Scientist: The target is a kinesin light chain from Scleractinia, possibly just one domain of it, and the binder is a nanobody.
Target sequence: MRSLQTEAWRPPWTASILHYIGDSYKALAIGNSEHGYAEQAEMYFREALELRRRLLGVHQDTARSHVFLSDVSVIRGEFKSALEELEKALEIQKDVLGPQHKITSDTLDKITDVLAKLDTKKRQRKDGKT
Starting binder sequence: QVQLVESGGGLVQAGGSLRLSCAASRSDLIAIYMGWYRQAPGKQRELVADITLLGNTKYADSVKGRFTIARDNAKNTAYLQMNSLKPEDTAVYYCNALISSREYNQLWGQGTQVTVSS

Predicted starting complex, target first:
Amino acid sequence: MRSLQTEAWRPPWTASILHYIGDSYKALAIGNSEHGYAEQAEMYFREALELRRRLLGVHQDTARSHVFLSDVSVIRGEFKSALEELEKALEIQKDVLGPQHKITSDTLDKITDVLAKLDTKKRQRKDGKT
Amino acid sequence: QVQLVESGGGLVQAGGSLRLSCAASRSDLIAIYMGWYRQAPGKQRELVADITLLGNTKYADSVKGRFTIARDNAKNTAYLQMNSLKPEDTAVYYCNALISSREYNQLWGQGTQVTVSS
């Protein structure tokens, strides 16, 4: 299932299906770097994100797609990319849900976890000098 | 317990400048988002400027080109440089930060008065 310019109609539930498929590939990617599972998960989450941006705009489901893209980035060890996605999710969530909402709190926790991973990576490089 | 410590307010003539500072006090937590809001008498609190950890900024239309927000992530500190001040900038300015904690995600500073005389 894909977002194509040639399709005249795409139902609102298409993004949910893309997310379901992405979740399956994300699950396969955990502990398994072979067969491009993380790249496949990213592809489906990206397509869902584009559809949600167009149909929903600034909306909690759009932010959810950003969070799932960050999960894939973490699996791939791309912690700066994960942080970029989480900041986009946070911007939506603080406006739509509020800063004290559980979902917003979960995103703040994920950001803290990613920062710890970035900091660990920096310390390992410093211990090795340049 | 994370606390926000604000400084830099005061009285200034129109056309003048002020620099506000806001520091989060606890070294083991990071202010993920930092921003400045202001509230004039009888008005609702409004966003002035904010900045993310990665340095992405947002400004109210009324302050674009005159105000600059920056942060020093190592110090958990945000700075608001306010140039070309106008009487309509007169307000109490509040620092705001989002953190990850057990009880609260949001902290507010005590507020600092900025008064711009014509």
């Amino acid at each position: 299932m894909r977002s194509l310019q040639t399709e005249a109609w795409r139902p609102p539930w298409t993004a949910s299906i893309l997310h379901y498929i992405g979740d399956s590939y994300k699950a396969l990617a955990i502990g398994n770097s072979e067969h491009g599972y993380a790249e496949q998960a990213e592809m489906y989450f990206r397509e869902a994100l584009e559809l949600r941006r167009r149909l929903l705009g600034v909306h909690q489901d759009t932010a959810r797609s950003h969070v799932f893209l960050s999960d894939v980035s973490v699996i791939r060890g791309e912690f700066k990319s994960a942080l970029e996605e989480l900041e986009k999710a946070l911007e939506i969530q603080k406006d739509v849900l509020g800063p004290q909402h559980k979902i917003t709190s979960d995103t703040l926790d994920k950001i803290t976890d990613v920062l710890a991973k970035l900091d660990t990576k920096k310390r390992q490089r410093k211990d090795g000098k340049t | 317990q994370v606390q926000l410590v604000e400084s830099g307010g005061g009285l200034v003539q129109a056309g003048g400048s002020l620099r506000l500072s806001c520091a989060a006090s606890r070294s083991d937590l990071i202010a993920i988002y930092m921003g400045w809001y202001r509230q004039a008498p009888g008005k609702q609190r409004e966003l002035v400027a904010d900045i993310t950890l990665l340095g992405n900024t947002k400004y109210a239309d009324s302050v674009k080109g005159r105000f600059t927000i920056a942060r020093d992530n190592a110090k958990n500190t945000a700075y608001l440089q306010m140039n070309s001040l106008k009487p309509e900038d007169t307000a109490v300015y509040y620092c705001n930060a989002l953190i990850s904690s057990r009880e609260y995600n949001q902290l507010w500073g005590q507020g600092t008065q900025v008064t711009v005389s014509s």
Structures and outcomes here are computed, not measured: every effect we discuss is read from an interface score given by a structure prediction model. Trial 1 is Y104E, in the binder's CDR3 loop. Does this mutation enhance binding of the binder to the target?

Colleague: Yes, it is predicted to enhance binding, so Y104E goes into the working design. Tyr104 only grazes the target's Gln100, whereas Glu104 hydrogen-bonds to it. A likely reason is that a compact, charged side chain suits this polar neighbor better than a large ring does. The binder's Leu54 also picks up packing against the target's Lys80.

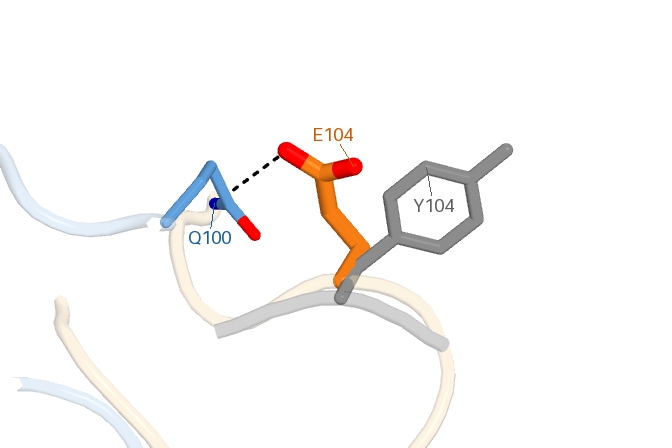
Close-up of Y104E beside the target's Gln100, with the old side chain in gray, the new one in orange and the target in blue. Throughout, dashed lines are the polar contacts of just the one model drawn; the text follows the consensus of the predictions, so the two can differ.

Scientist: Trial 2 combines L54W in CDR2 with S100R and N105S in CDR3. Would the binder bind better or worse after these three?

Colleague: Much worse, according to the prediction, and the working design stays as it was. Before the change, Leu54 packs against the target's Lys80, Leu83, Glu84 and Glu87, and its backbone hydrogen-bonds to Glu87. Ser100 packs on Leu108 and hydrogen-bonds to Asp109, while Asn105 makes several hydrogen bonds around Pro99, Gln100 and Ser105. None of the three replacements can be placed reliably in the model, so the contacts can't say which mutation does the harm.

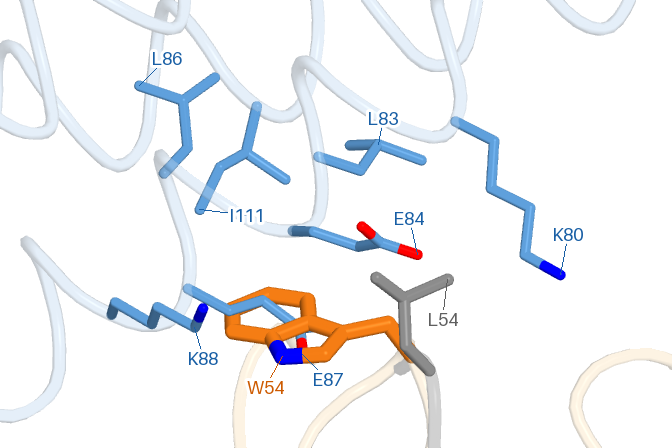
Close-up of L54W, laid onto the earlier design's pose, near the target's Leu83, Glu84 and Glu87.

Scientist: Trial 3 is N56R, in CDR2. Does it compromise recognition of the target?

Colleague: No, recognition is predicted to improve, and N56R is carried forward. Asn56 has only a faint contact with the target's Glu87. Arg56 forms a salt bridge with Glu91 and lies along Lys88. Being near Lys88 puts two positive charges close together, but the attraction to Glu91 probably outweighs that.

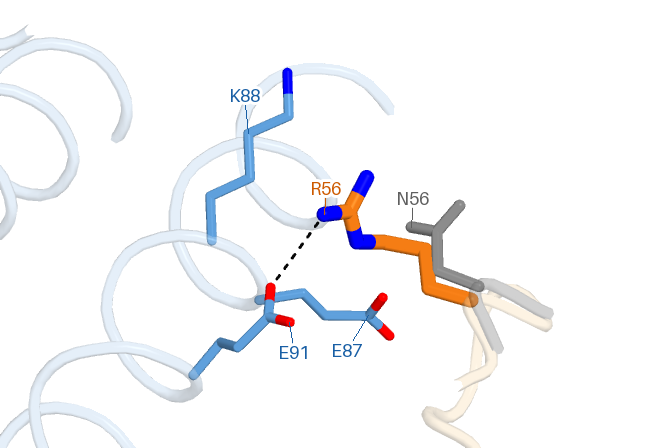
Close-up of N56R with the target's Glu87, Lys88 and Glu91.

Scientist: Trial 4 is S100T, in CDR3. Rate it as positive, negative or null for affinity.

Colleague: Strongly negative, most likely, by the prediction; Ser100 stays. Thr100 still packs on the target's Leu108 but loses the hydrogen bond to Asp109. Threonine has a hydroxyl too, so its extra bulk may be what disturbs the fit. Two gains elsewhere, Ile32 packing on Leu90 and Lys58 forming a salt bridge with Glu91, don't make up for it.

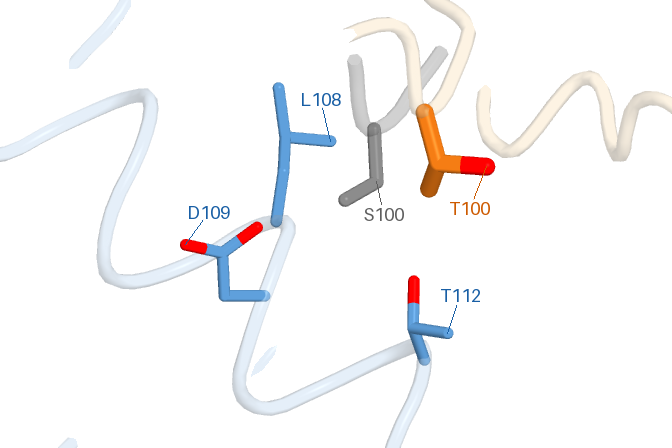
Close-up of S100T with the target's Leu108, Asp109 and Thr112.

Scientist: Trial 5 goes smaller at the same place: S100G. Does this variant enhance binding?

Colleague: No, it is predicted to reduce binding, though less severely than S100T, and the working design is unchanged. Gly100 has no side chain to hydrogen-bond with the target's Asp109, and it keeps only light contact with Leu108 and Thr112. That lost bond is the likeliest cause.

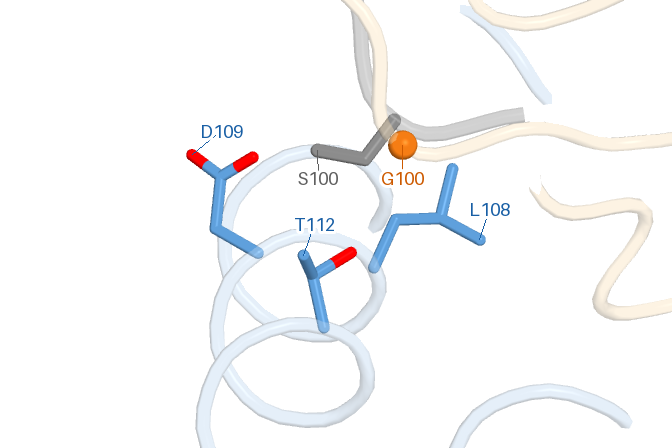
Close-up of S100G with the target's Leu108, Asp109 and Thr112.

Scientist: Trial 6 uses S100G again, now with its CDR3 neighbor S101Y and with T52S in CDR2. Better or worse?

Colleague: Better, the model predicts, and all three mutations join the working design. Ser101 has no steady contact with the target. Tyr101 packs on Asp109, Thr112 and Asp113, its side chain hydrogen-bonds to Asp113, and its backbone hydrogen-bonds to Asp109. Ser52 keeps Thr52's hydrogen bond to Glu87 but not its packing there. Around them, Tyr33 now packs on Leu90, Leu98 reaches Leu108, and Arg56 packs on Glu87 instead of Lys88.

Scientist: So S100G is harmful alone but acceptable here?

Colleague: As predicted, yes. Tyr101's new contacts plausibly pay for the lost serine, but S101Y and T52S arrive together, so their shares can't be separated.

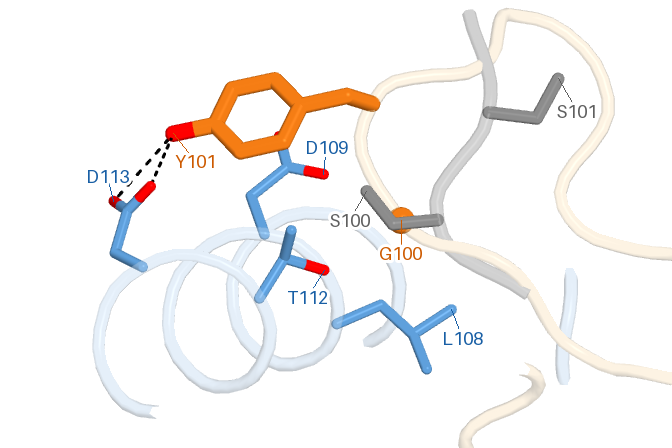
Close-up of S100G and S101Y with the target's Leu108, Asp109, Thr112 and Asp113.

Scientist: Trial 7 puts the earlier residues back at two positions, R56N and Y101S, and adds E103P in CDR3. Does the set compromise recognition?

Colleague: Yes, recognition is predicted to be badly compromised, and nothing is kept. Asn56 hydrogen-bonds to the target's Glu87 but gives up the salt bridge with Glu91. Ser101 retains one hydrogen bond to Asp109 and loses Tyr101's contacts with Thr112 and Asp113. Pro103 grazes Gln100 just as Glu103 did. Losing a charge pair and an aromatic ring together could explain the drop, but the trial can't divide the blame.

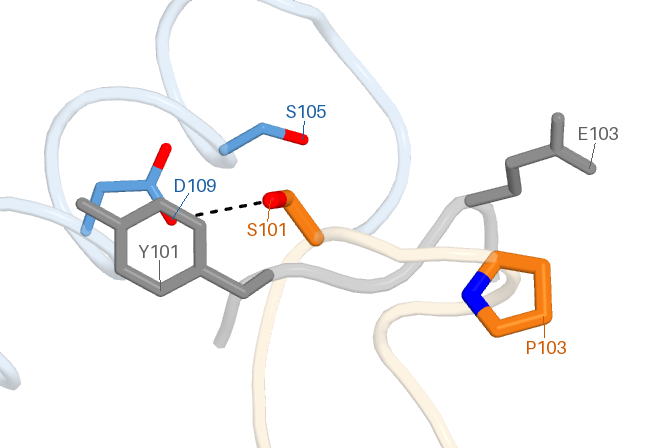
Close-up of Y101S and E103P, with the old binder laid onto the new pose, near the target's Ser105 and Asp109.

Scientist: Trial 8 is L98F, Y101S and E104S, all in CDR3. Positive, negative or null for affinity?

Colleague: Negative, most likely, and by a wide margin in the prediction; the working design stands. Phe98 keeps Leu98's packing on the target's Lys94 and Leu108 and adds Pro99. Ser101, however, has no steady contact, and Ser104 loses the light touch Glu104 had on Gln100. Arg56 also comes away from Glu87, and Asn105 no longer packs on Gln100. The loss of Tyr101's contacts is the most visible change, though L98F isn't cleared by this.

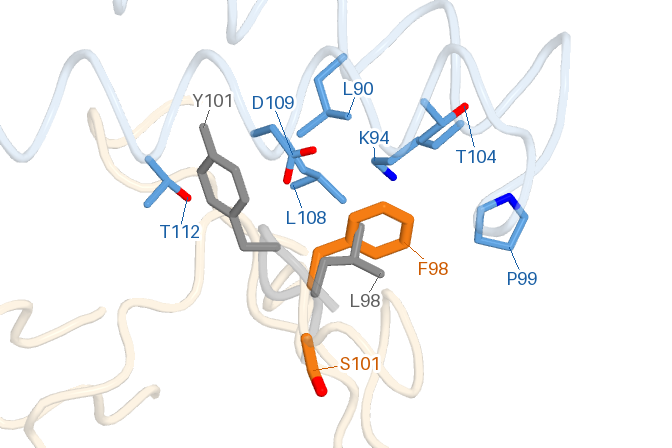
Close-up of L98F and Y101S with the target's Lys94, Pro99, Leu108, Asp109 and Thr112.

Scientist: Trial 9 is Q106Y, at the end of CDR3. Does it enhance binding?

Colleague: No, it is predicted to reduce binding sharply, so Gln106 remains. Locally, Tyr106 looks like a gain: it packs on the target's Gln100 as well as Pro99. Farther off, Tyr101 loses its backbone hydrogen bond to Asp109 and its packing on Thr112, and Arg56 loses Glu87. Perhaps the larger ring shifts the binder slightly, but these contacts don't fully account for so large a fall.

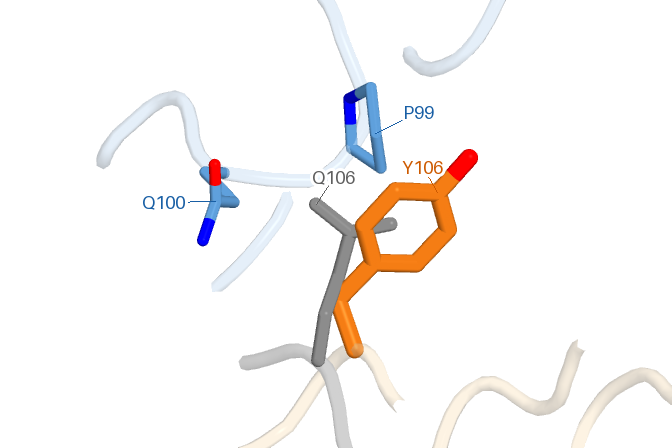
Close-up of Q106Y with the target's Pro99 and Gln100.

Scientist: Trial 10 returns three positions to their starting residues: S52T and R56N in CDR2, and Y101S in CDR3. Better or worse?

Colleague: Much worse, apparently, in the prediction, and all three are rejected. Thr52 keeps the hydrogen bond to the target's Glu87 and adds packing, so it shows no local loss. Asn56 barely meets Glu87 and has no salt bridge with Glu91, and Ser101 makes no steady contact. Lys58 also trades a salt bridge with Asp95 for one with Glu91. The missing arginine charge and tyrosine ring are the likelier culprits, but they can't be told apart here.

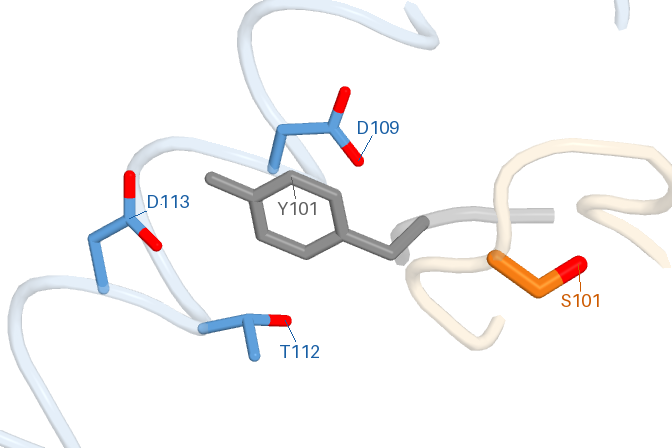
Close-up of Y101S with the target's Asp109, Thr112 and Asp113.

Scientist: Trial 11 is L98D, in CDR3. Does it compromise recognition?

Colleague: Yes, severely, by the prediction; Leu98 stays. Leu98 packs on the target's Lys94 and Leu108, while Asp98 can't be placed with confidence. An acid might have been drawn to Lys94, but a charged group is a poor partner for greasy Leu108, which may be why it fails.

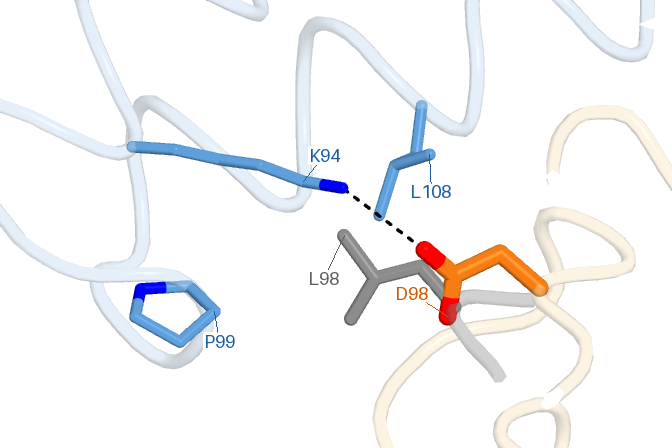
Close-up of L98D with the target's Lys94, Pro99 and Leu108.

Scientist: Trial 12 is R102S, also in CDR3. Rate it for affinity.

Colleague: Null, most likely: the predicted change is negligible, and the working design keeps Arg102. That arginine only brushes the target's Ser105, and Ser102 has no steady contact at all. Leu98 loses its packing on Leu108 in this model, without a clear penalty. Arg102 probably contributes little to begin with.

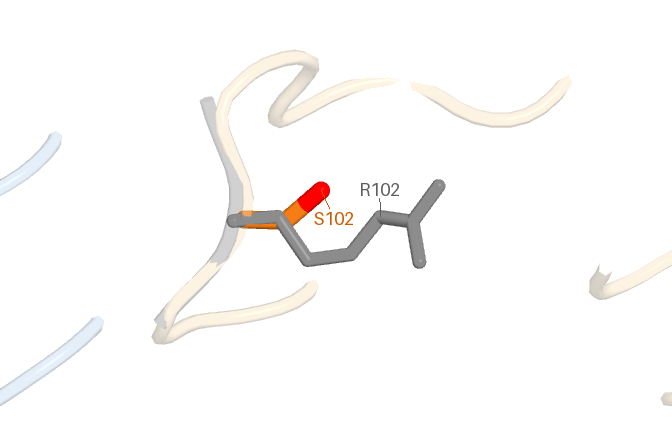
Close-up of R102S, with no target residue near enough to be drawn.

Scientist: Trial 13 returns to CDR2 with L54Y. Does this variant enhance binding?

Colleague: No, binding is predicted to weaken, and Leu54 is retained. Tyr54 packs only on the target's Leu83, losing Glu84, Glu87 and the backbone hydrogen bond to Glu87. Neighboring Leu53 loses its own backbone hydrogen bond to Glu87 as well. Tyrosine may simply be too big for the space leucine fills.

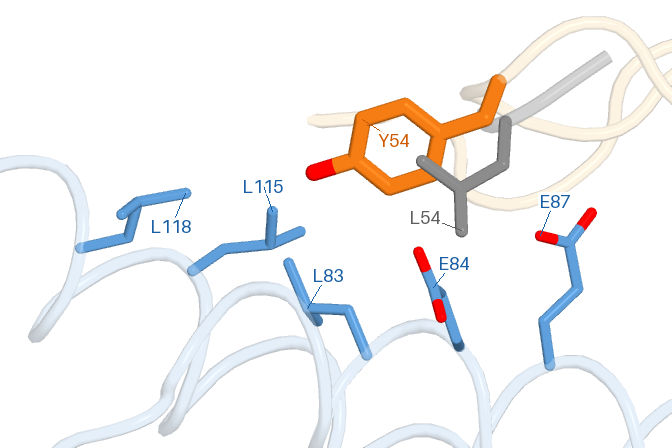
Close-up of L54Y with the target's Leu83, Glu84, Glu87 and Leu115.

Scientist: Trial 14 is Y101K, in CDR3. Would the binder bind better or worse?

Colleague: Neither; it should be similar, according to the prediction, and Tyr101 stays in the working design. Lys101 keeps the backbone hydrogen bond to the target's Asp109 and the packing on Asp109 and Thr112. At Asp113, a salt bridge replaces tyrosine's hydrogen bond and packing. A positive charge suits this acidic patch, which probably offsets the lost ring.

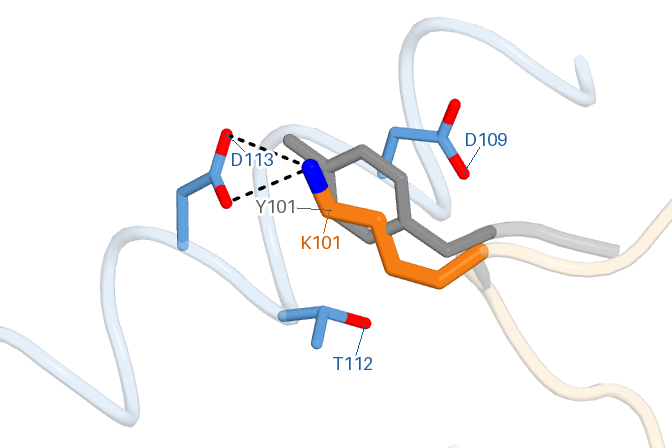
Close-up of Y101K with the target's Asp109, Thr112 and Asp113.

Scientist: Trial 15 is G100N, giving position 100 a polar side chain again. Does it compromise recognition?

Colleague: Yes, recognition is predicted to suffer, and Gly100 is kept. Asn100 itself gains contacts, packing on the target's Leu108 and hydrogen-bonding to Asp109 and Thr112. But Tyr101 next door loses its packing on Asp109 and its backbone hydrogen bond there, and Leu98 swaps Lys94 for Leu90. The added side chain may crowd Tyr101 out.

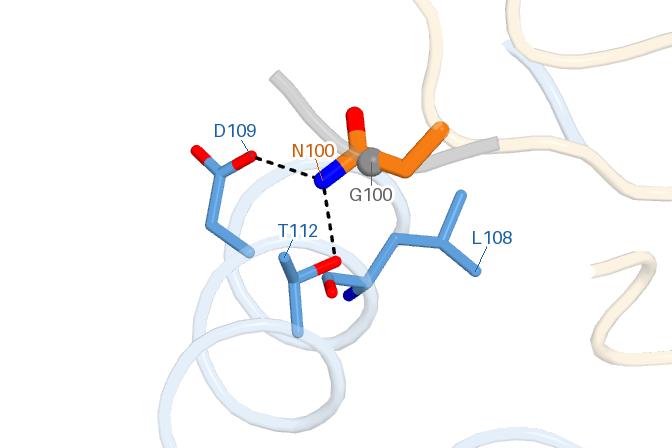
Close-up of G100N with the target's Leu108, Asp109 and Thr112.

Scientist: Trial 16 is L54R, in CDR2, facing those glutamates. Positive, negative or null?

Colleague: Strongly negative, most likely, as predicted, so Leu54 stays. Arg54 does form a salt bridge with the target's Glu87 and packs on Glu84 and Glu87. It loses Leu83 and the backbone hydrogen bond to Glu87, and Arg56 shifts its packing from Glu87 to Glu91. The new charge pair seems not to replace leucine's greasy contact.

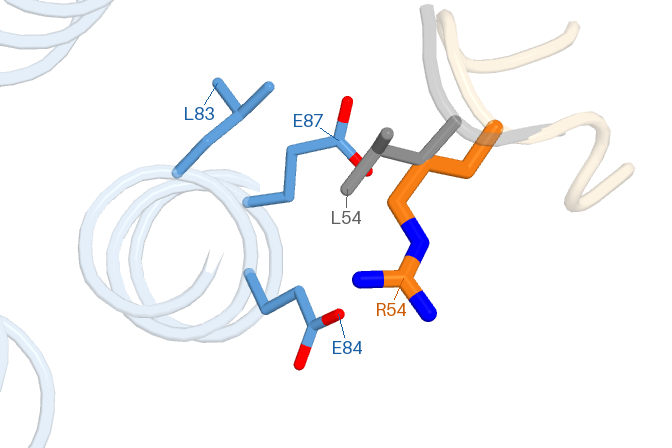
Close-up of L54R with the target's Leu83, Glu84 and Glu87.

Scientist: Trial 17 is N105I, in CDR3. Does it enhance binding?

Colleague: No, it is predicted to reduce binding heavily, and Asn105 stays. Asn105 hydrogen-bonds through its side chain to the target's Ser105 and the backbone of Pro99, and through its own backbone to Gln100. Ile105 loses all of these and only skims Pro99, Ser105 and Leu108. An oily side chain can't supply the hydrogen bonds asparagine made.

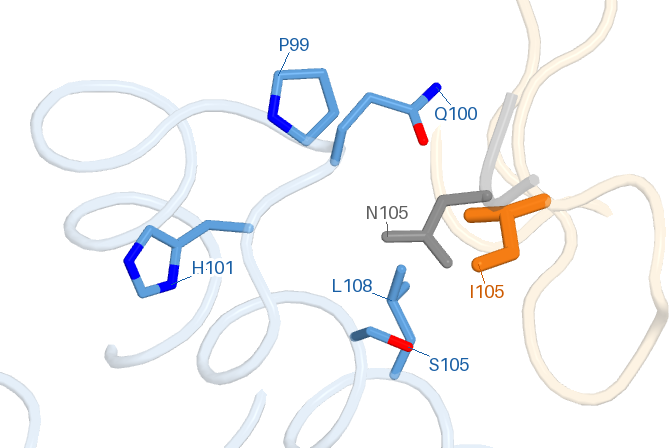
Close-up of N105I with the target's Pro99, Gln100, Ser105 and Leu108.

Scientist: That was the last trial. Which design is the overall best?

Colleague: The working design from trial 6, carrying T52S, N56R, S100G, S101Y and Y104E. It is predicted to be far better than the start, with moderate confidence in the modelled interface.
Final binder sequence: QVQLVESGGGLVQAGGSLRLSCAASRSDLIAIYMGWYRQAPGKQRELVADISLLGRTKYADSVKGRFTIARDNAKNTAYLQMNSLKPEDTAVYYCNALIGYREENQLWGQGTQVTVSS

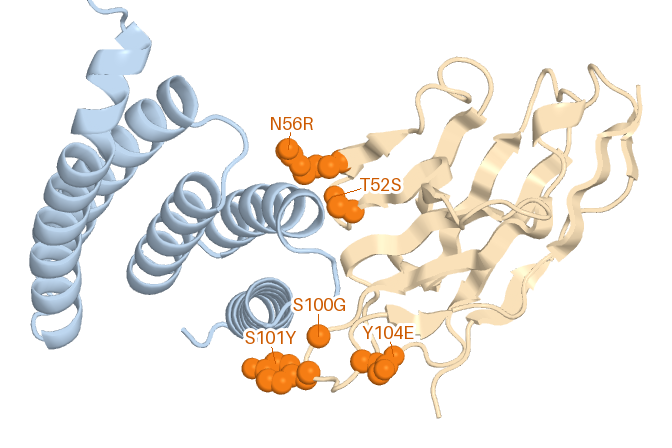
The whole final complex, with the target in pale blue, the binder in pale orange and the side chains that differ from the start as orange spheres.

Scientist: What does this target want from a binder?

Colleague: The predictions favor a greasy core with polar and charged contacts around it. Position 54 wants leucine, against the target's Leu83 and Glu87; tyrosine and arginine both lose there. Position 98 wants a greasy side chain and not an acid, with phenylalanine untested on its own. Ile30, Ile32 and Leu53 also meet greasy target residues, but no trial changes them.

At position 56, arginine suits the target's acidic Glu91. Position 101 favors tyrosine or lysine beside Asp109 and Asp113; serine appears only in sets that fail, so its own cost is unproven. Position 105 needs asparagine's hydrogen bonds, and Glu104 helps near Gln100.

Scientist: And what should be avoided?

Colleague: Bulk at position 106, where tyrosine fails, and extra side chain at position 100 once Tyr101 is in place. With Ser101, serine is favored at 100 over glycine or threonine, so the two positions are best chosen together. Position 52 stays open, because its mutations never come alone, and Arg102 looks replaceable. Above all, a new contact isn't proof of a gain: Q106Y, G100N and L54R each add one and are still predicted to bind worse.